Biochemist: How does a nanobody hold a site made mostly of loops, where greasy side chains sit among charges and exposed backbone? That is the problem on this bacterial RNA methyltransferase.

The target is: MVYDQNLELAIDGVCNRWRGLKKKSMFGGIGYLLNGNMAFGIWQDHLVVRCGPKPYQECLEKDHTRVFDVTGRVMKGWVMVAPAGWAKTATLKAWMEIGRSFAKTLPPK

The starting nanobody is: QVQLQESGGGLVQPGGSLRLSCAASGTTVSKHNFGWYRQAPGKERELVASIYSNGSTSYAESVEGRFTISRDNVKNTLYLQMNSLKPEDTAMYYCRDYKSYSWGQGTQVTVSS

Computed backbone of the complex, before any changes:
């Protein structure tokens, strides 16, 4: 299993009617792009959230989070959320809204 | 507890080949996802290649066609076959277990005439 399919189903259920969002399959995961800018995604069993620089430290202080460093370096403004942190729909939706809110501040691509 | 030990680095001339090994314990190479990373002097560590539990692979553009990641499930070992080596491939090479996010200690590859 390259990525957690239950997480994909849960994300799709939350964002089914969100406008401007395109799902892009990637090797190793899935990205969800708002007007061409990644808002959140899946890496293995972790939810990836692009929270942006302002909320970054606050997001890292939440339970079940870690830095996003699968590229080899720490990507400031990005966090990963372990399964315990996205297992409940309300908590999953809250994380997805953080990523959506940041992506809305970026120019469309 | 996951332990990863890289080996097989060394000095090689441009155009040469090396095979790196990553012996794993406390994890199973056939059941989890793994990657090779490298860190060149003065640069940030970068992902070079990944292998997934289903056997699929991915590569950084800079090494695609020259490097091959593979595994031996009996020996519980990852490999990175590096062909057509260039001076810019000079780096410390690390393997990484994506389940625990553990790193190995690294093995040095130096490509120089």
């Amino acid at each position: 299993m390259v990525y957690d399919q239950n997480l994909e189903l849960a994300i799709d259920g939350v964002c089914n009617r969100w406008r401007g969002l395109k799902k892009k399959s990637m090797f190793g995961g899935i990205g969800y792009l708002l007007n061409g800018n990644m808002a959140f995604g899946i890496w293995q069993d972790h939810l990836v959230v692009r929270c942006g620089p302002k909320p970054y430290q606050e997001c890292l202080e939440k339970d079940h989070t870690r830095v996003f460093d699968v590229t080899g370096r720490v990507m400031k403004g990005w966090v990963m959320v372990a399964p315990a942190g996205w297992a409940k729909t309300a908590t999953l939706k809250a994380w997805m809204e953080i990523g959506r809110s940041f992506a809305k501040t970026l120019p469309p691509k | 507890q996951v332990q990863l030990q890289e080996s097989g680095g060394g000095l090689v001339q441009p155009g040469g080949s090396l095979r790196l090994s990553c012996a794993a314990s406390g994890t199973t190479v056939s059941k989890h996802n793994f990657g090779w990373y490298r860190q060149a002097p003065g640069k940030e560590r970068e992902l070079v290649a990944s292998i997934y539990s289903n056997g699929s692979t991915s590569y950084a553009e800079s090494v695609e066609g020259r490097f091959t990641i593979s595994r031996d499930n009996v020996k519980n070992t990852l490999y990175l076959q590096m062909n057509s080596l260039k001076p810019e491939d000079t780096a410390m090479y690390y393997c990484r277990d994506y389940k625990s996010y553990s790193w190995g200690q690294g093995t040095q590859v130096t490509v120089s005439s």

Structural biologist: All structures and outcomes here are model predictions, untested by experiment. Numbering runs sequentially along each chain, without an antibody scheme. The binder's CDR2 lies against target M1, V2 and F27, and its CDR1 meets target Q44. CDR3 reaches target W43, R66, D69 and M80, while the framework lines the target loop from V70 to R73.

Biochemist: Take the first step, Y52L/T57N in the binder. Is it predicted to bind worse than the starting sequence?

Structural biologist: No, better, and it becomes the parent sequence. In CDR2, Y52 rests on target V2, F27 and G28; the smaller leucine keeps V2 and meets Q44 instead. Position 57 only brushes the target either way. Binder S56 and Y101 gain hydrogen bonds to the target's M1 backbone and H46, although binder L47 loses its backbone bond to target T71. The benefit may come from this resettling, and neither mutation can be credited alone.

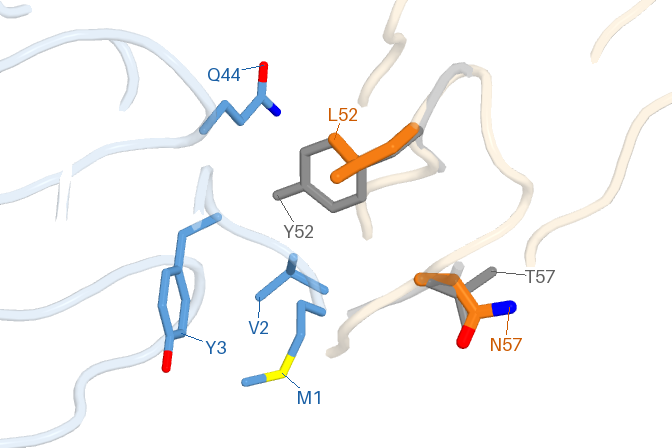
Y52L/T57N near target M1, V2, Y3 and Q44, with old side chains gray, new ones orange and target residues blue. These views use one predicted model apiece and draw its polar contacts as dashes; only those that persist from model to model count as bonds in the text.

Biochemist: Is Y59W/R96K predicted to be deleterious to binding?

Structural biologist: Yes, severely, with no reliable pose. Y59 in CDR2 only grazes target F27, but R96 in CDR3 forms a salt bridge with target D69 and hydrogen bonds to its backbone. Lysine keeps the charge yet may not make both contacts, lacking arginine's broad guanidinium group. The bulkier tryptophan could also contribute.

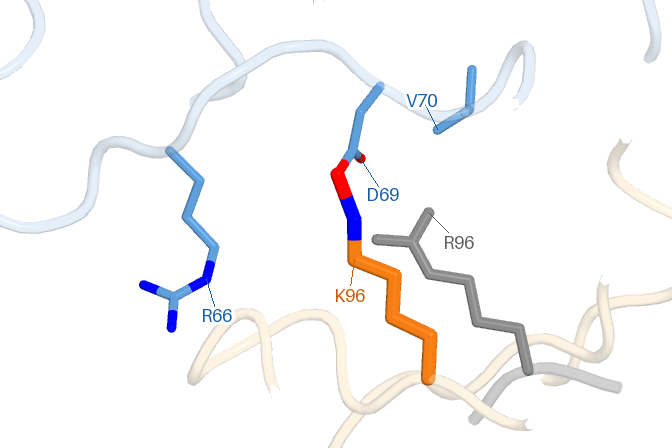
R96K near target R66, D69 and V70.

Biochemist: Would S50G/N57I strengthen the modelled grip?

Structural biologist: No, it stays roughly where it was, so the parent stands. Both CDR2 positions are marginal before and after. The pose shifts, restoring binder L47's backbone bond to target T71 but costing binder E44 its salt bridge with target R73. Such gains and losses may cancel.

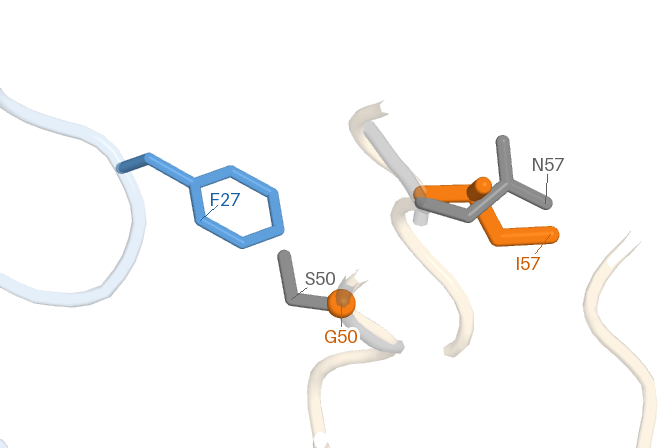
S50G/N57I near target F27.

Biochemist: Is S56D/Y98L expected to increase affinity?

Structural biologist: No, a large decrease is expected, and the binder cannot be placed with confidence. S56 bonds to the target's M1 backbone, and Y98 in CDR3 lies against target W43 and Q44. Aspartate brings a charge that is costly to bury, while leucine lacks a flat ring to lay against tryptophan. Either could be responsible.

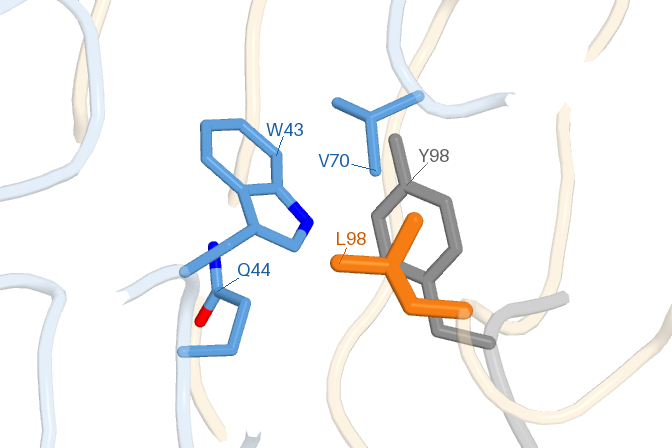
Y98L near target W43, Q44 and V70.

Biochemist: Is predicted binding better after N33T/Y101F, or not?

Structural biologist: It's far worse, with no dependable pose. N33 in CDR1 hydrogen bonds to target Q44, and Y101 in CDR3 bonds to target H46 while leaning on R66. Threonine's branching may fit poorly, and phenylalanine has no hydroxyl, so both polar links are at risk.

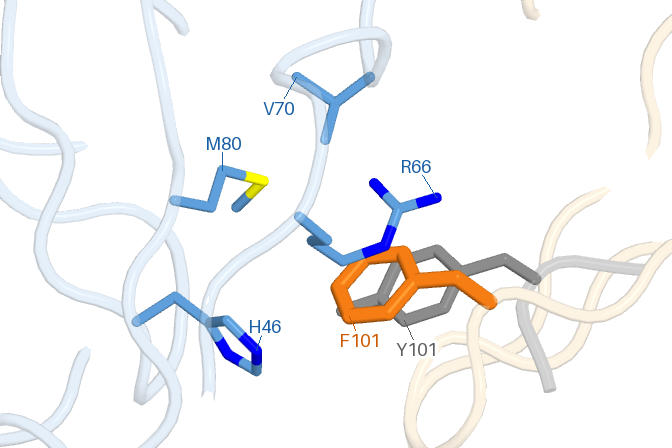
Y101F near target H46, R66, V70 and M80.

Biochemist: Is S56N/S58G predicted to bind worse than the parent sequence?

Structural biologist: Yes, much worse. Asparagine loses S56's bond to the target's M1 backbone and scarcely reaches that residue. Glycine gives up S58's contact with target F27. CDR2 thus loosens at two points, and glycine's flexibility may add to the cost.

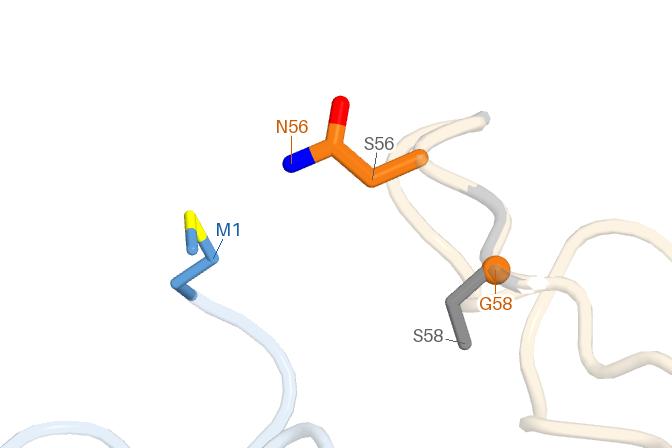
S56N/S58G near target M1.

Biochemist: Is S50H/R96Y deleterious in the predictions?

Structural biologist: Yes, strongly, and no convincing pose emerges. Tyrosine cannot replace R96's salt bridge with target D69, even though it removes a positive charge from beside target R66. Histidine also adds bulk where S50 just skims target Q44, so the blame may be shared.

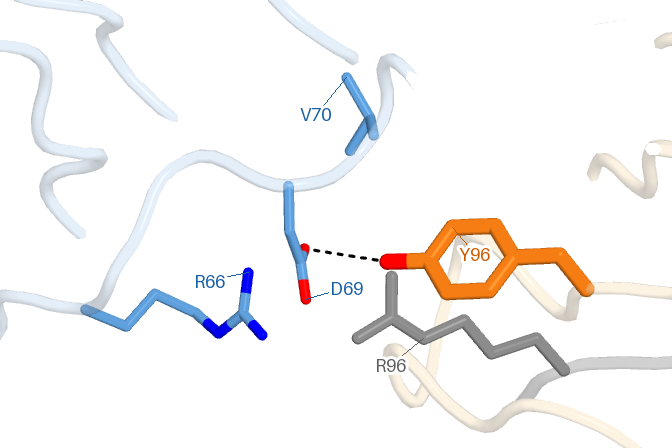
R96Y near target R66, D69 and V70.

Biochemist: Would N33V/S50T tighten the predicted hold?

Structural biologist: No, it weakens it greatly, leaving the pose uncertain. Valine's side chain cannot make N33's hydrogen bond to target Q44. Threonine adds a methyl group near that same glutamine, and two branched residues may crowd it.

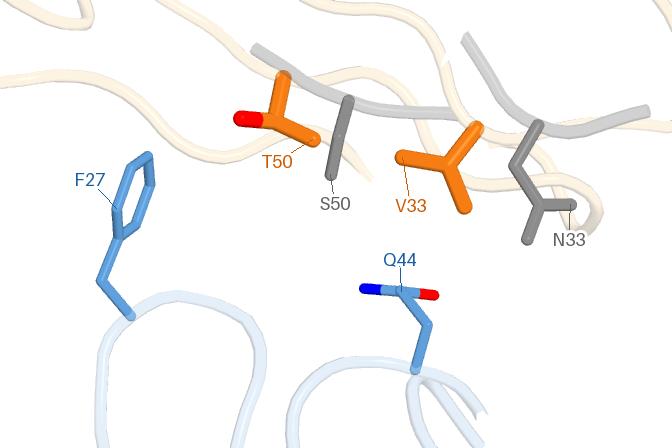
N33V/S50T near target F27 and Q44.

Biochemist: Is L52R/S56A expected to raise affinity?

Structural biologist: Yes, an increase is expected, and this becomes the parent sequence. Arginine keeps leucine's contacts with target V2 and Q44 and adds a hydrogen bond to the M1 backbone. Alanine surrenders serine's bond to that backbone but nestles against target M1 and V2. The two seem to divide the work, the long side chain supplying the polar link and the methyl group a nonpolar contact. Binder L47 also regains its bond to target T71, while binder Y101 loses its bond to target H46.

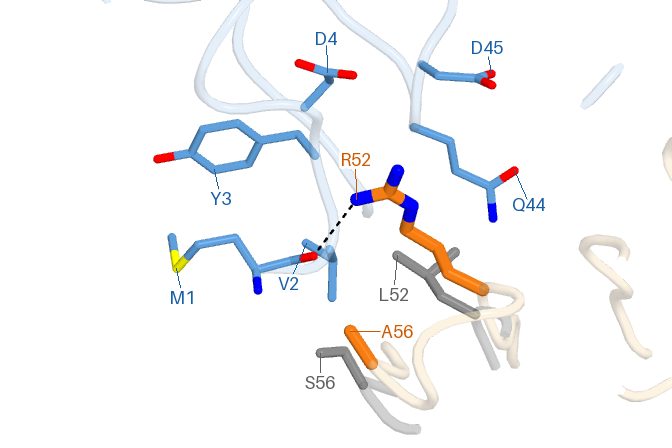
L52R/S56A near target M1, V2, D4, Q44 and D45.

Biochemist: Is modelled binding better after R52N/Y98Q, or not?

Structural biologist: It's much worse, without a trustworthy pose. Asparagine is probably too short to span target M1, V2 and Q44 as R52 does, and glutamine removes Y98's aromatic face from target W43.

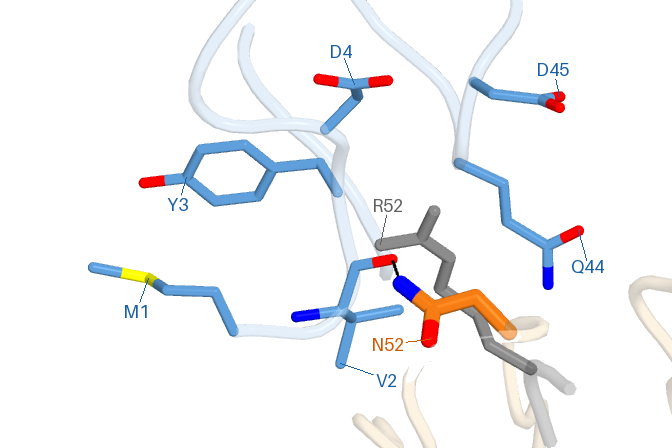
R52N near target M1, V2, D4, Q44 and D45.

Biochemist: Is K31T/R52F predicted to bind worse than the parent?

Structural biologist: Yes, worse. Position 31 in CDR1 has no lasting target contact with either residue. Phenylalanine settles against target V2, F27, G28 and W43, but cannot make arginine's bond to M1. The pose shifts, and binder A56 leaves target M1 and V2. The new aromatic contacts apparently fail to repay those losses.

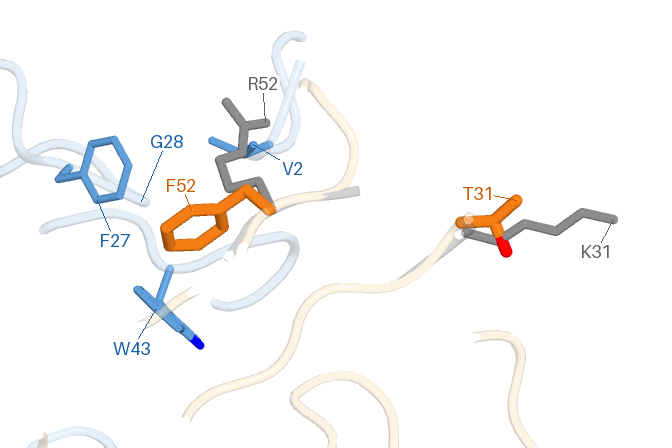
K31T/R52F near target V2, F27, G28 and W43.

Biochemist: Is Y98K/Y101F expected to harm binding?

Structural biologist: Yes, badly, and no pose is well supported. Lysine puts a flexible, charged chain where Y98's ring meets target W43. Phenylalanine keeps a ring for target R66, and Y101 has no hydrogen bond to lose in this parent. That makes the lysine my suspect, though Y101F appeared in an earlier large drop too.

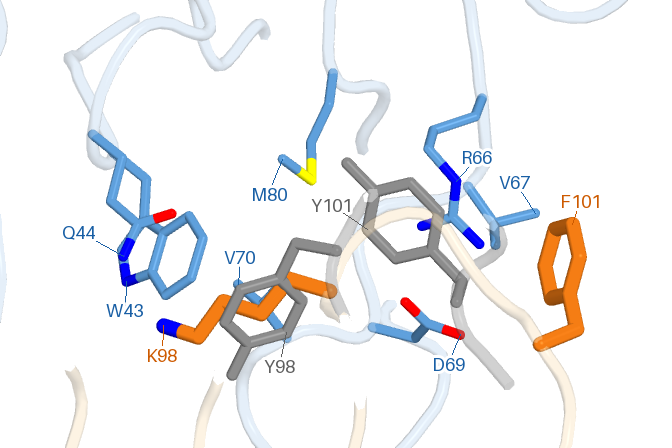
Y98K/Y101F near target W43, Q44, R66 and M80.

Biochemist: Would N33S/R96K strengthen the computed grip?

Structural biologist: No, it weakens it sharply, with no credible placement. Serine shortens the side chain facing target Q44, and lysine alters the one holding target D69. R96K has now fared this way with different partners, suggesting that positive charge alone is insufficient.

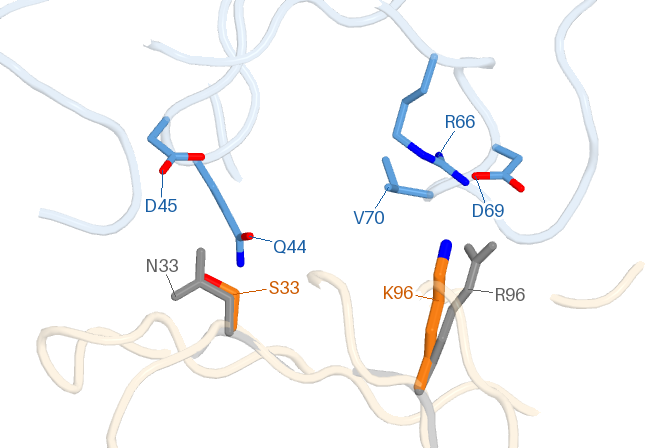
N33S/R96K near target Q44, D45, R66 and D69.

Biochemist: Is R52I/S58T expected to increase affinity?

Structural biologist: No, a large decrease is expected. Isoleucine retains only target Q44, losing V2 and the bond to M1. Threonine merely grazes target F27, where serine sat snugly. Binder A56 and A60 also lose target M1 and F27, respectively, so the branched side chains may disturb how CDR2 seats.

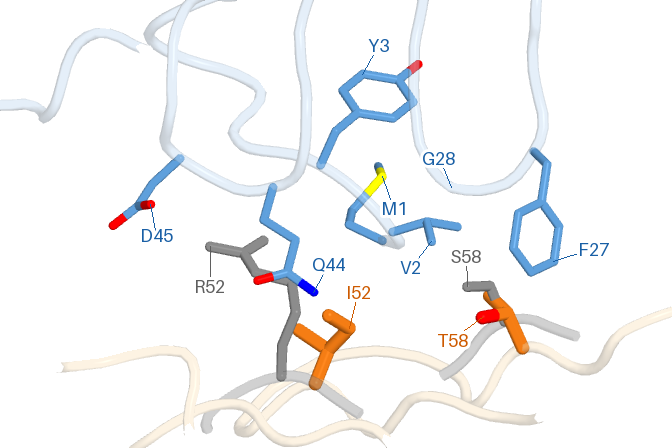
R52I/S58T near target M1, V2, F27 and Q44.

Biochemist: Is predicted binding better after R52Y/S58K, or not?

Structural biologist: It's far worse. The restored tyrosine keeps only target V2 of arginine's partners. Lysine still touches target F27, but binder A60 loses it, and binder A56 leaves target M1 and V2. Binder Y101 gains target W43, H46 and M80, which apparently cannot offset the loosened CDR2.

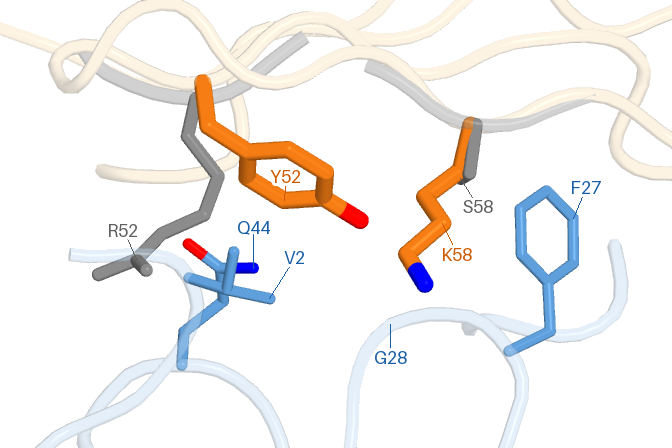
R52Y/S58K near target V2, F27, G28 and Q44.

Biochemist: Is N33S/R52F predicted to bind worse than the parent sequence?

Structural biologist: Yes, worse. Serine preserves the hydrogen bond to target Q44, though not asparagine's packing. Phenylalanine again meets target V2, F27, G28 and W43, while the bond to M1 and binder A56's contacts disappear. The resemblance to K31T/R52F points toward phenylalanine as the cause. Since a pose survives with S33, suspicion for N33S/R96K falls more on the lysine.

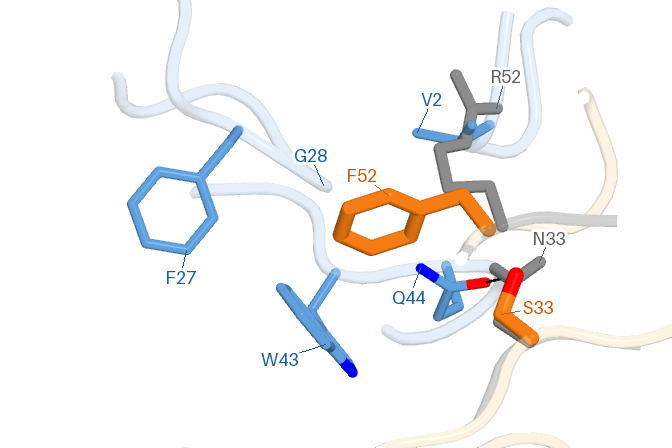
N33S/R52F near target V2, F27, W43 and Q44.

Biochemist: Is S58N/Y101E deleterious to modelled binding?

Structural biologist: Yes, heavily, and the pose is unresolved. Glutamate might pair with target R66, but it removes the ring resting there and could be repelled by nearby target D69. Asparagine enlarges the small residue against target F27. Their effects cannot be separated.

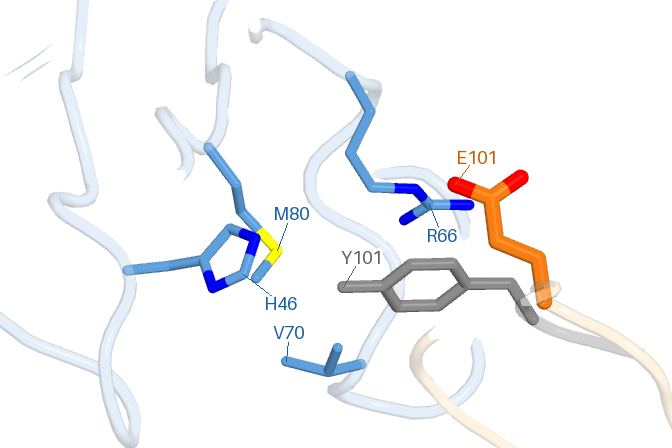
S58N/Y101E near target H46, R66, V70 and M80.

Biochemist: Which design comes out best overall?

Structural biologist: The one from L52R/S56A, which carries Y52R/S56A/T57N relative to the start. It is predicted to bind far better than the starting nanobody, with moderate confidence in its interface.

Its sequence is: QVQLQESGGGLVQPGGSLRLSCAASGTTVSKHNFGWYRQAPGKERELVASIRSNGANSYAESVEGRFTISRDNVKNTLYLQMNSLKPEDTAMYYCRDYKSYSWGQGTQVTVSS

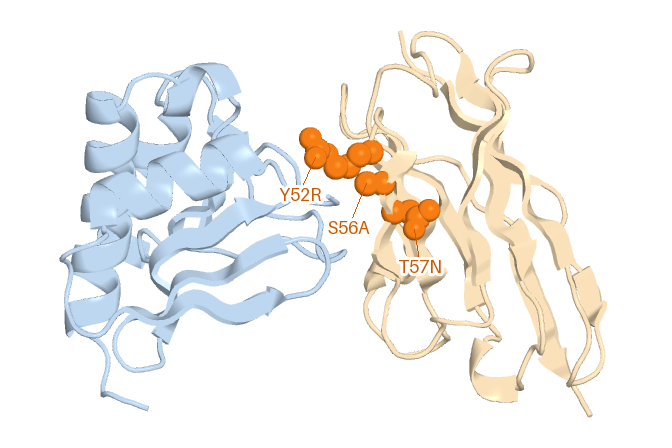
The whole final complex, with the target pale blue, the binder pale orange and side chains that differ from the start as orange spheres.

Biochemist: So what does this target want from a binder?

Structural biologist: At the target's N-terminus, the predictions favor a long hydrogen bond donor beside a small nonpolar residue: binder R52 reaching the M1 backbone, with A56 against M1 and V2. They favor a small serine at 58 against target F27, and a polar residue at 33, preferably asparagine, for target Q44. In CDR3 they favor R96 for target D69, and tyrosines at 98 and 101 for target W43 and R66. The unchanged framework completes the interface, with binder Y37 and L47 bonding to the target's V70 and T71 backbone, and binder E44 pairing with target R73.

They disfavor trading R52 for a ring or a shorter chain, enlarging or removing the side chain at 58, adding bulk at 50, and replacing R96 or either CDR3 tyrosine. Every mutation came paired with another, so these preferences for individual positions remain inferences.